# Reshaping a nanobody against a sulfonate transporter subunit

The surface in question combines a loop rich in tryptophan and leucine with a nearby strand and several arginines. It belongs to the ATP-binding protein of a bacterial aliphatic sulfonate ABC transporter, and the binder covering it is a nanobody.

Target sequence: MSFSTYTETTTPVKESAASSARTALSSSKGGTHLHLKGVVKKFGELEVLKGIDLEIEKGQFIAIVGRSGCGKSTLLRLIAGLDRHNAGTLSADGHADLASTDIRLMFQDDRLLPWKSVIDNIGLGLKGDWKPRALRVLEEVGLSDKADVWPAKLSGGQRQRVALARALIHQPQLLLLDEPLGALDALTRIEMQRLIERLWQQHGFTVLLVTHDVQEAVQLADRVIVLEQGQIGMDKAVDLARPREQASADVSAIEGKVLKRVLGQ

Starting nanobody: EVQLVESGGGLVKPGGSLRLSCAASGFPIEEYFTFWFRQAPGKEREFVSAIEDNGSTHYADSVKGRFTISRDNAKNSLYLQMNSLRAEDTAVYYCVTFFSSRVFHPLYWGQGTLVTVSS

Computed backbone of the complex, before any changes:
Amino acid sequence: MSFSTYTETTTPVKESAASSARTALSSSKGGTHLHLKGVVKKFGELEVLKGIDLEIEKGQFIAIVGRSGCGKSTLLRLIAGLDRHNAGTLSADGHADLASTDIRLMFQDDRLLPWKSVIDNIGLGLKGDWKPRALRVLEEVGLSDKADVWPAKLSGGQRQRVALARALIHQPQLLLLDEPLGALDALTRIEMQRLIERLWQQHGFTVLLVTHDVQEAVQLADRVIVLEQGQIGMDKAVDLARPREQASADVSAIEGKVLKRVLGQ
Amino acid sequence: EVQLVESGGGLVKPGGSLRLSCAASGFPIEEYFTFWFRQAPGKEREFVSAIEDNGSTHYADSVKGRFTISRDNAKNSLYLQMNSLRAEDTAVYYCVTFFSSRVFHPLYWGQGTLVTVSS
Repeated sequence: MSFSTYTETTTPVKESAASSARTALSSSKGGTHLHLKGVVKKFGELEVLKGIDLEIEKGQFIAIVGRSGCGKSTLLRLIAGLDRHNAGTLSADGHADLASTDIRLMFQDDRLLPWKSVIDNIGLGLKGDWKPRALRVLEEVGLSDKADVWPAKLSGGQRQRVALARALIHQPQLLLLDEPLGALDALTRIEMQRLIERLWQQHGFTVLLVTHDVQEAVQLADRVIVLEQGQIGMDKAVDLARPREQASADVSAIEGKVLKRVLGQ
Repeated sequence: EVQLVESGGGLVKPGGSLRLSCAASGFPIEEYFTFWFRQAPGKEREFVSAIEDNGSTHYADSVKGRFTISRDNAKNSLYLQMNSLRAEDTAVYYCVTFFSSRVFHPLYWGQGTLVTVSS
């Protein structure tokens, strides 16, 4: 894996969520536009991504699904700046150097520093008077009473909420989610999905979710991308109002099409 | 490509000392939080020690006073000086990193180096 550093550059582009016409008033930097053209990634002779063409609008919620080994984690790592592509172009808001875009990545494991309190984890790397912002983000994730608690005292779901708050305090333009809810029980997962959707609507950032869970992808995303052996096999718009009802006929129809592509291709 | 390669493990008697090394490549070690973790047979990996990008050091209670973490920025290397070793320190020791400056990065692990403390 490689390391890179990203910085903040852009103004928000409003995407109308069902409940928030005033998202631009939150002092959020807004989302980012992503453009991948012919993106290739190789590891020796193995070509994992075989020329990806993908354009993501500011403020969109995109989900990527696919079988194990299809290249979805590799694609995420390239967008995060943790690895470099071999051919093609990858840009954010027209800049090939992703360092000008504030990109935050949230993993399945929380990666909290065990010697720092919750609030110190959230404020890590910030200067100035960051504590009021950290407390506000803690309130947004439902952990107002946990600021001075140590990570070892938290449940798995609470640790994930802290990790989300740590990403959000930076007001990212792009939030990358790598199987973020895979270790959580069913009720906690539903609560976290609702939380992520609410925060996305409030802040206006662009989201790219990598998941194996087709139901989760259709529940949350504006578009579902099926990645197959390093190529895009499907790009399905989810033209359904929010909030979406699990098991509704319209949701189930889209889930069926996506799942059929993942399994039967 | 980020790589972490541990060395310096071996067999040592109780009360003895070892110095572990971790050669880092693909990133400047002084810009990252770097860690030592260990895993004893049949147990979960556990935190041992860390050094922050600003040089601040941290230790698990079980090793405090006996172990010293340090780094050499010119050699891009992390070290763990282990003194007064005990049988319970027997484990595979891993060099680990996941943070740089103002952006969180994925967790990287080395392959590990075995430390055996026995008479």

All structures and binding outcomes here are computed predictions, untested by experiment. Residues are numbered sequentially along each chain, not by an antibody scheme. Mutations are always in the nanobody, and each variant is compared with its parent, the best design so far.

1. V103T alters a CDR3 valine that only grazes target Y6, I103 and R104. Predicted binding is about the same, so the parent stays. The nanobody shifts, and the threonine finds no lasting partner.

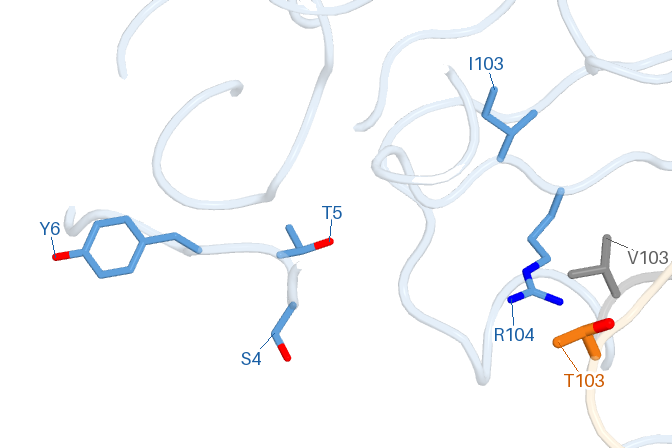
V103T near target Y6, I103 and R104, with the old side chain gray, the new one orange and target residues blue. Throughout, dashed lines are the polar contacts of just the one model drawn; the text follows the consensus of the predictions, so the two can differ.

2. F33Y/V103T/F104A combines that threonine with changes to F33, which lies against target L113, W115 and L124, and F104, which meets target R166. The modelled interaction gets much stronger, making this the parent. In a shifted pose, T103 hydrogen-bonds to the backbone of target A80 and pairs backbones with target L105. A104 nestles against target L82, L105 and F107, while Y33 adds target K116. The small alanine may let CDR3 settle closer, though no mutation can be credited alone.

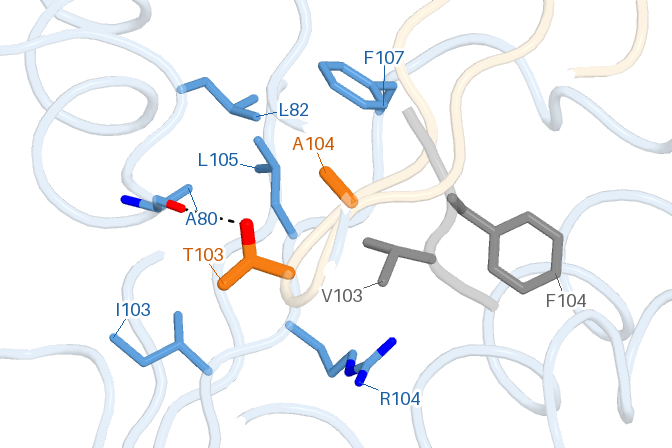
V103T and F104A near target A80, L82, L105 and F107, with the old binder laid onto the new pose.

3. H105Y replaces a CDR3 histidine that touches target R166 and bonds through its backbone to target R111. It is expected to enhance affinity and is carried forward. Tyrosine keeps those contacts, reaches target L124 and hydrogen-bonds to target R104. Its larger ring and hydroxyl probably suit this partly greasy, partly charged spot.

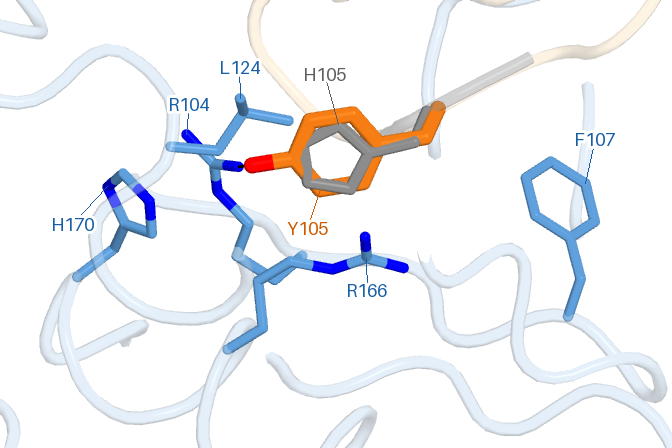
H105Y among target R104, L124 and R166.

4. F35Y/F99W/L107S changes F35, against target W115; F99, against target P12; and L107, against target F3 and R111. Predicted binding is far weaker. No reliable pose emerges, so contacts cannot show which mutation is responsible.

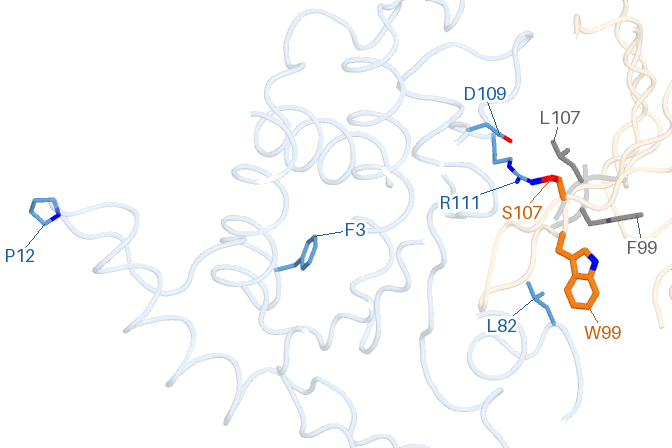
L107S and F99W with target F3, P12 and R111.

5. F98L/Y105P/L107Q alters CDR3 at F98, which rests on target R111, L113 and L124, along with the new tyrosine and L107. The modelled interaction weakens sharply. The pose moves, with L98 retaining only target L113, and P105 and Q107 only target R111. Losing the aromatic rings plausibly leaves target L124 poorly covered.

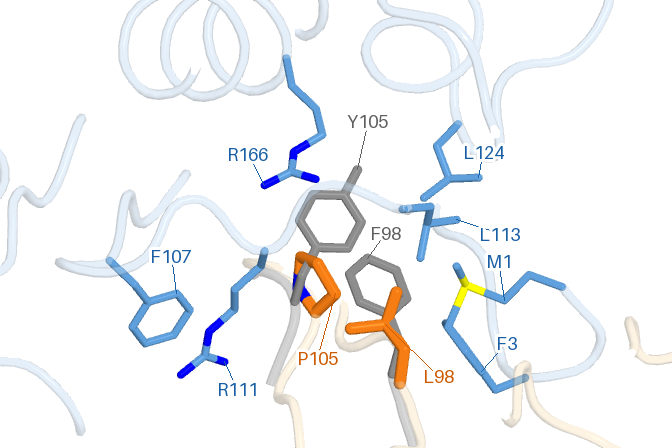
Y105P and F98L near target R111, L113, L124 and R166.

6. L107F puts a ring where leucine meets target F3 and R111. This is expected to reduce affinity. The phenylalanine trades target F3 for L113, while binder F98 loses target R111 and binder Y32 loses target V13 and K14. The extra bulk may disturb the surrounding fit.

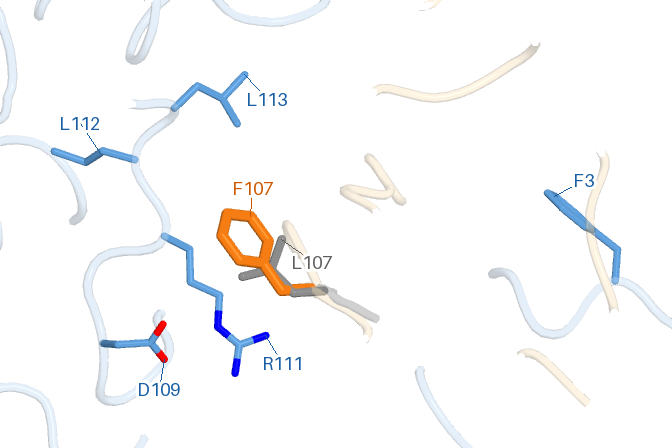
L107F beside target F3, R111 and L113.

7. Y32E/F35L/Y105G replaces the rings that contact target V13 and K14 (Y32), W115 (F35), and R104, L124 and R166 (Y105). Predicted affinity falls steeply. In the altered pose, L35 still reaches target W115, but E32 has no stable partner and G105 merely brushes target R166. As in variant 5, removing Y105 is a likely contributor.

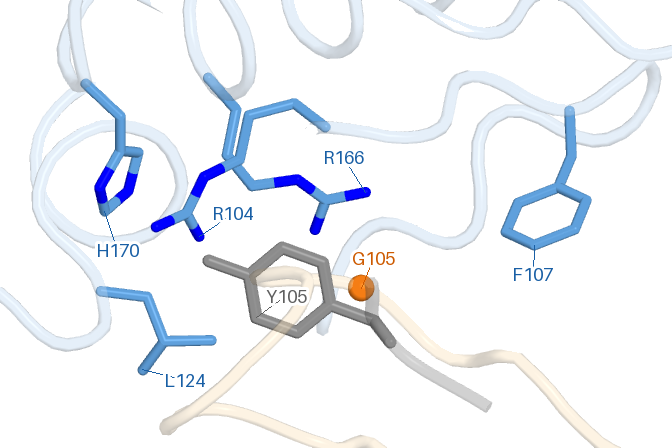
Y105G with target R104, L124 and R166.

8. Y32E/H58Y/F99R repeats the Y32 mutation and changes H58, against target W115, and F99, against target P12. Computed binding holds level, and the parent stays. The nanobody shifts and Y58 keeps target W115, while E32 and R99 make no lasting contact. The old contacts with the target's N-terminal stretch thus appear dispensable, unless Y58 compensates.

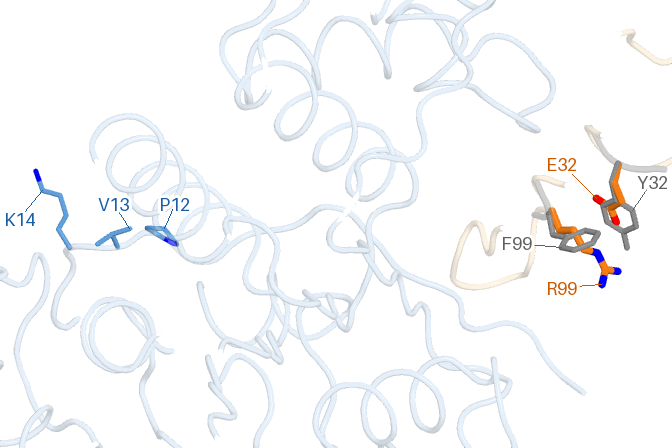
Y32E and F99R near target P12, V13 and K14.

9. E31Y/S101M/L107N changes E31, which skims target K14; S101, lightly touching target V13, E15, L82 and R104; and L107, against target F3 and R111. A large loss of affinity is predicted. The model cannot place this nanobody with confidence, leaving the cause unresolved.

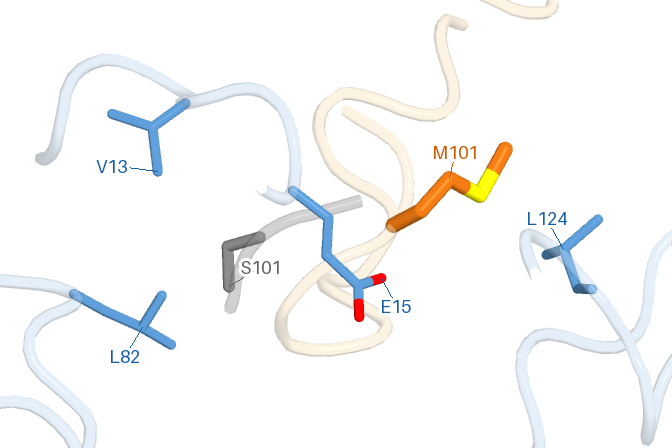
S101M near target V13, E15, L82 and L124, with the variant laid onto the earlier design's pose.

10. N54D/S100E/P106L involves N54, which has no regular target partner; S100, hydrogen-bonded to target E15; and P106, against target E8. The modelled interaction gets stronger, and this becomes the parent. L106 keeps target E8 and adds L82 and F107, whereas D54 stays free and E100 makes only glancing contacts. Better hydrophobic coverage by leucine is the likeliest explanation, although it is not tested alone.

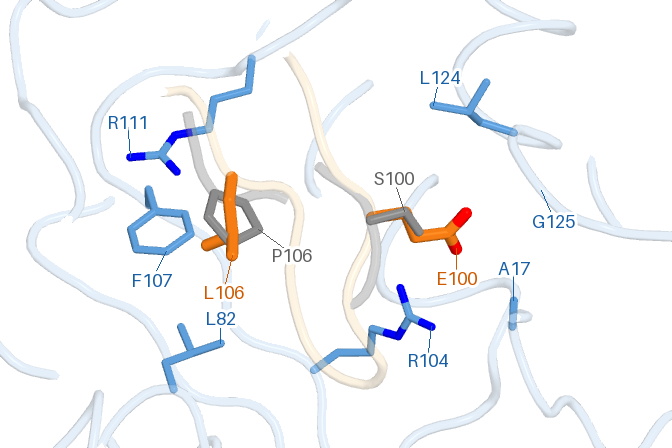
P106L and S100E with target L82, R104, F107 and L124.

11. P28T/S101T/L107Q changes a proline with no stable contact, a serine that grazes target E15, L82 and R104, and the leucine on target F3 and R111. Expected affinity barely moves, and the parent is retained. The pose shifts, T101 settles against target L82, and Q107 keeps only target R111. Small gains and losses may cancel.

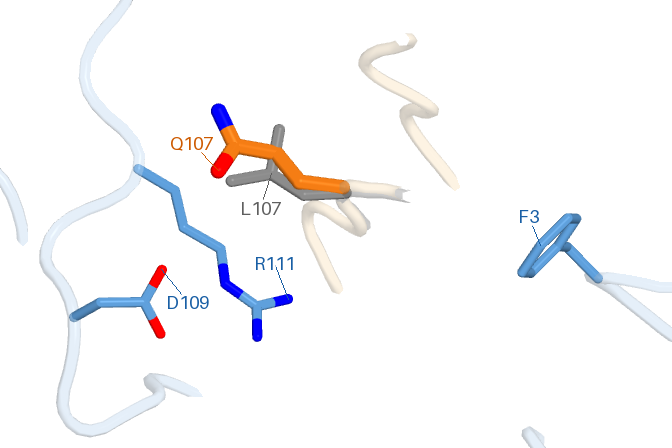
L107Q beside target F3, D109 and R111.

12. T57L swaps a CDR2 threonine that has no persistent target contact. The prediction is essentially unchanged, so it is not kept. Leucine finds no partner either. Binder E31 and Y32 lose hydrogen bonds to target K14, again suggesting that these matter little.

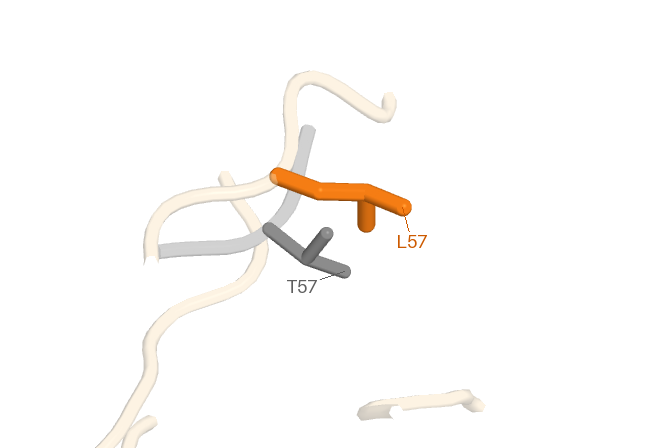
T57L, with no target residue close enough to draw.

13. L107Q, now alone, replaces the leucine against target F3 and R111. Modelled binding stays comparable, and the parent stands. Glutamine loses target F3 but retains R111, perhaps because it is long and flexible enough to stand in for leucine. This suggests that variant 5 suffers mainly from its other mutations.

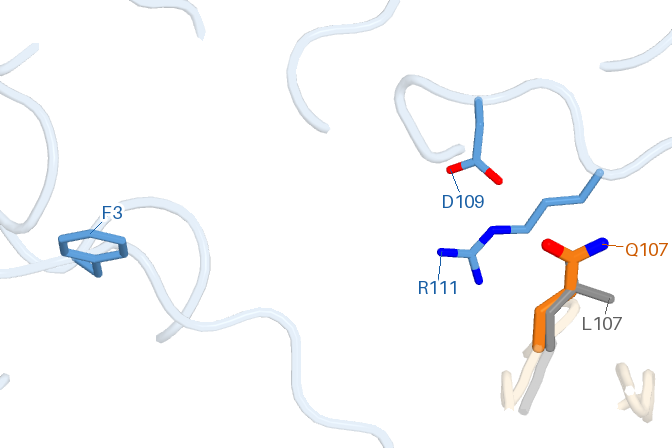
L107Q with target F3, D109 and R111.

14. F98Y/T103Q/A104I alters F98, on target R111, L113 and L124, and the pair seated against target A80, L82, I103, L105 and F107. The modelled interaction becomes much weaker. Y98 gains a hydrogen bond to target R166 and I104 keeps its hydrophobic neighbours, but Q103 loses the bonds to target A80 and L105, touching only R104. The larger side chains may prevent close backbone pairing.

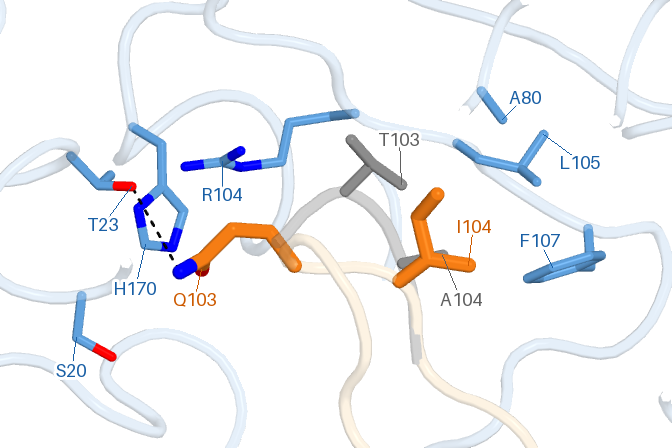
T103Q and A104I among target A80, R104, L105 and F107.

15. Y32F/F98I/R102T changes Y32, bonded to target K14; F98 again; and R102, which hydrogen-bonds to target E15, L98, T101 and R104. Predicted affinity is similar, leaving the parent in place. F32 moves to target P12, I98 contacts target F3 and R111, and T102 keeps the backbone bond to target R104. At position 102, the backbone may matter more than the side chain.

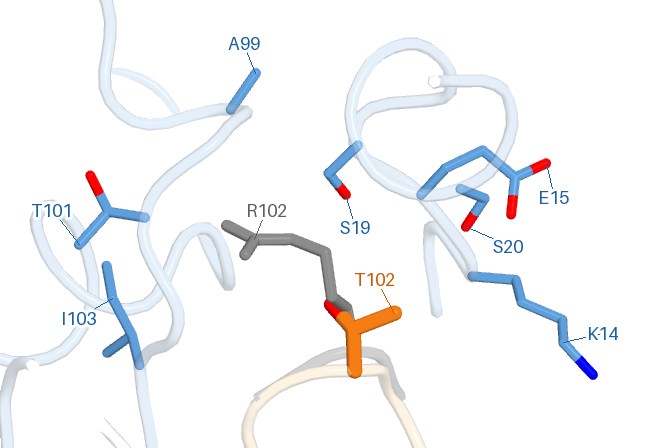
R102T near target E15, A99 and T101.

16. T34A trims a CDR1 residue without a steady target partner. There is no appreciable change in computed binding, and it is not adopted. Alanine also makes no lasting contact. Binder E100 gains a salt bridge to target R104 while binder Y32 releases target K14, possibly an even trade.

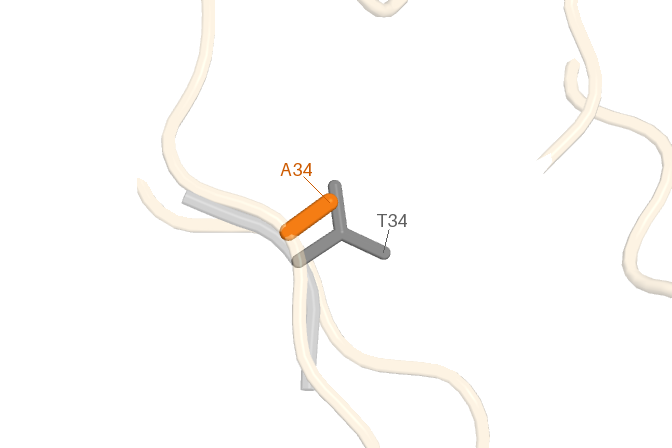
T34A, with no target residue within drawing range.

17. S101T adds a methyl group to the serine that skims target E15, L82 and R104. The modelled interaction is about as strong as before. Threonine rests against target L82, as in variant 11, apparently adding too little to displace the parent.

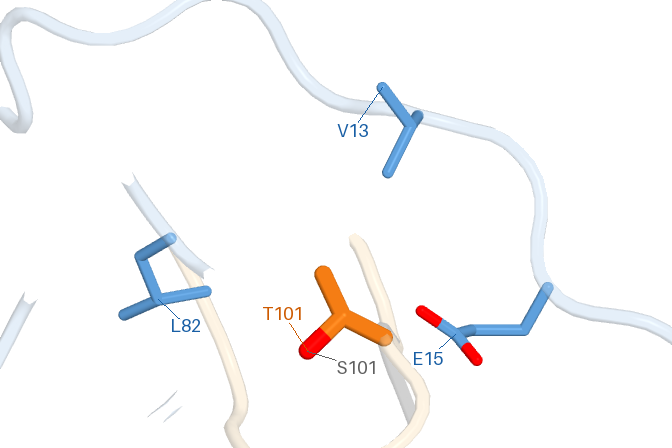
S101T near target V13, E15 and L82.

The best design is variant 10, which carries F33Y/N54D/S100E/V103T/F104A/H105Y/P106L relative to the start. Its interface is confidently modelled, and its predicted binding is far stronger than the starting nanobody's.

Final sequence: EVQLVESGGGLVKPGGSLRLSCAASGFPIEEYYTFWFRQAPGKEREFVSAIEDDGSTHYADSVKGRFTISRDNAKNSLYLQMNSLRAEDTAVYYCVTFFESRTAYLLYWGQGTLVTVSS

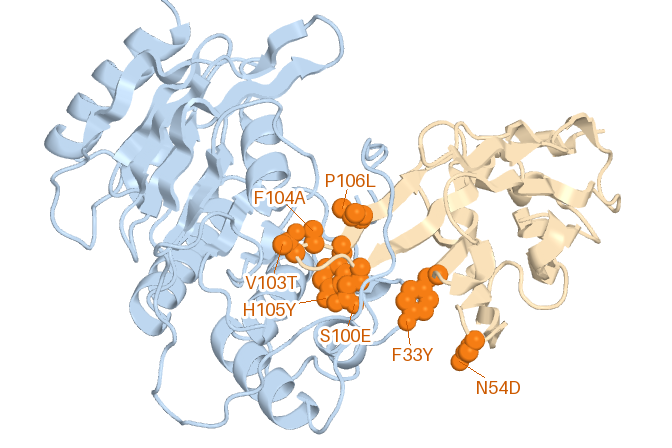
The final complex, with the target pale blue, the binder pale orange and side chains that differ from the start as orange spheres.

The predictions favor a CDR3 that fits closely against the target's strand and the hydrophobic patch at L82 and F107. That means threonine at binder position 103 to hydrogen-bond with the target backbone, a small alanine at 104, and leucine at 106, although these gains all arrive in combinations. Tyrosine at 105, spanning target L124 and R166, is the one improvement shown in isolation. Around target W115, the favored design keeps aromatic Y33, F35 and F47, with binder E52 forming a salt bridge to target K116.

Binder position 107 accepts leucine or glutamine but fares worse with phenylalanine, and 98 accepts phenylalanine or, in one combination, isoleucine. Contacts with target K14 appear optional. The changes to avoid, as far as the predictions go, are combinations that remove Y105, enlarge 103 and 104 together, or put a short polar residue at 107 alongside bulkier residues elsewhere.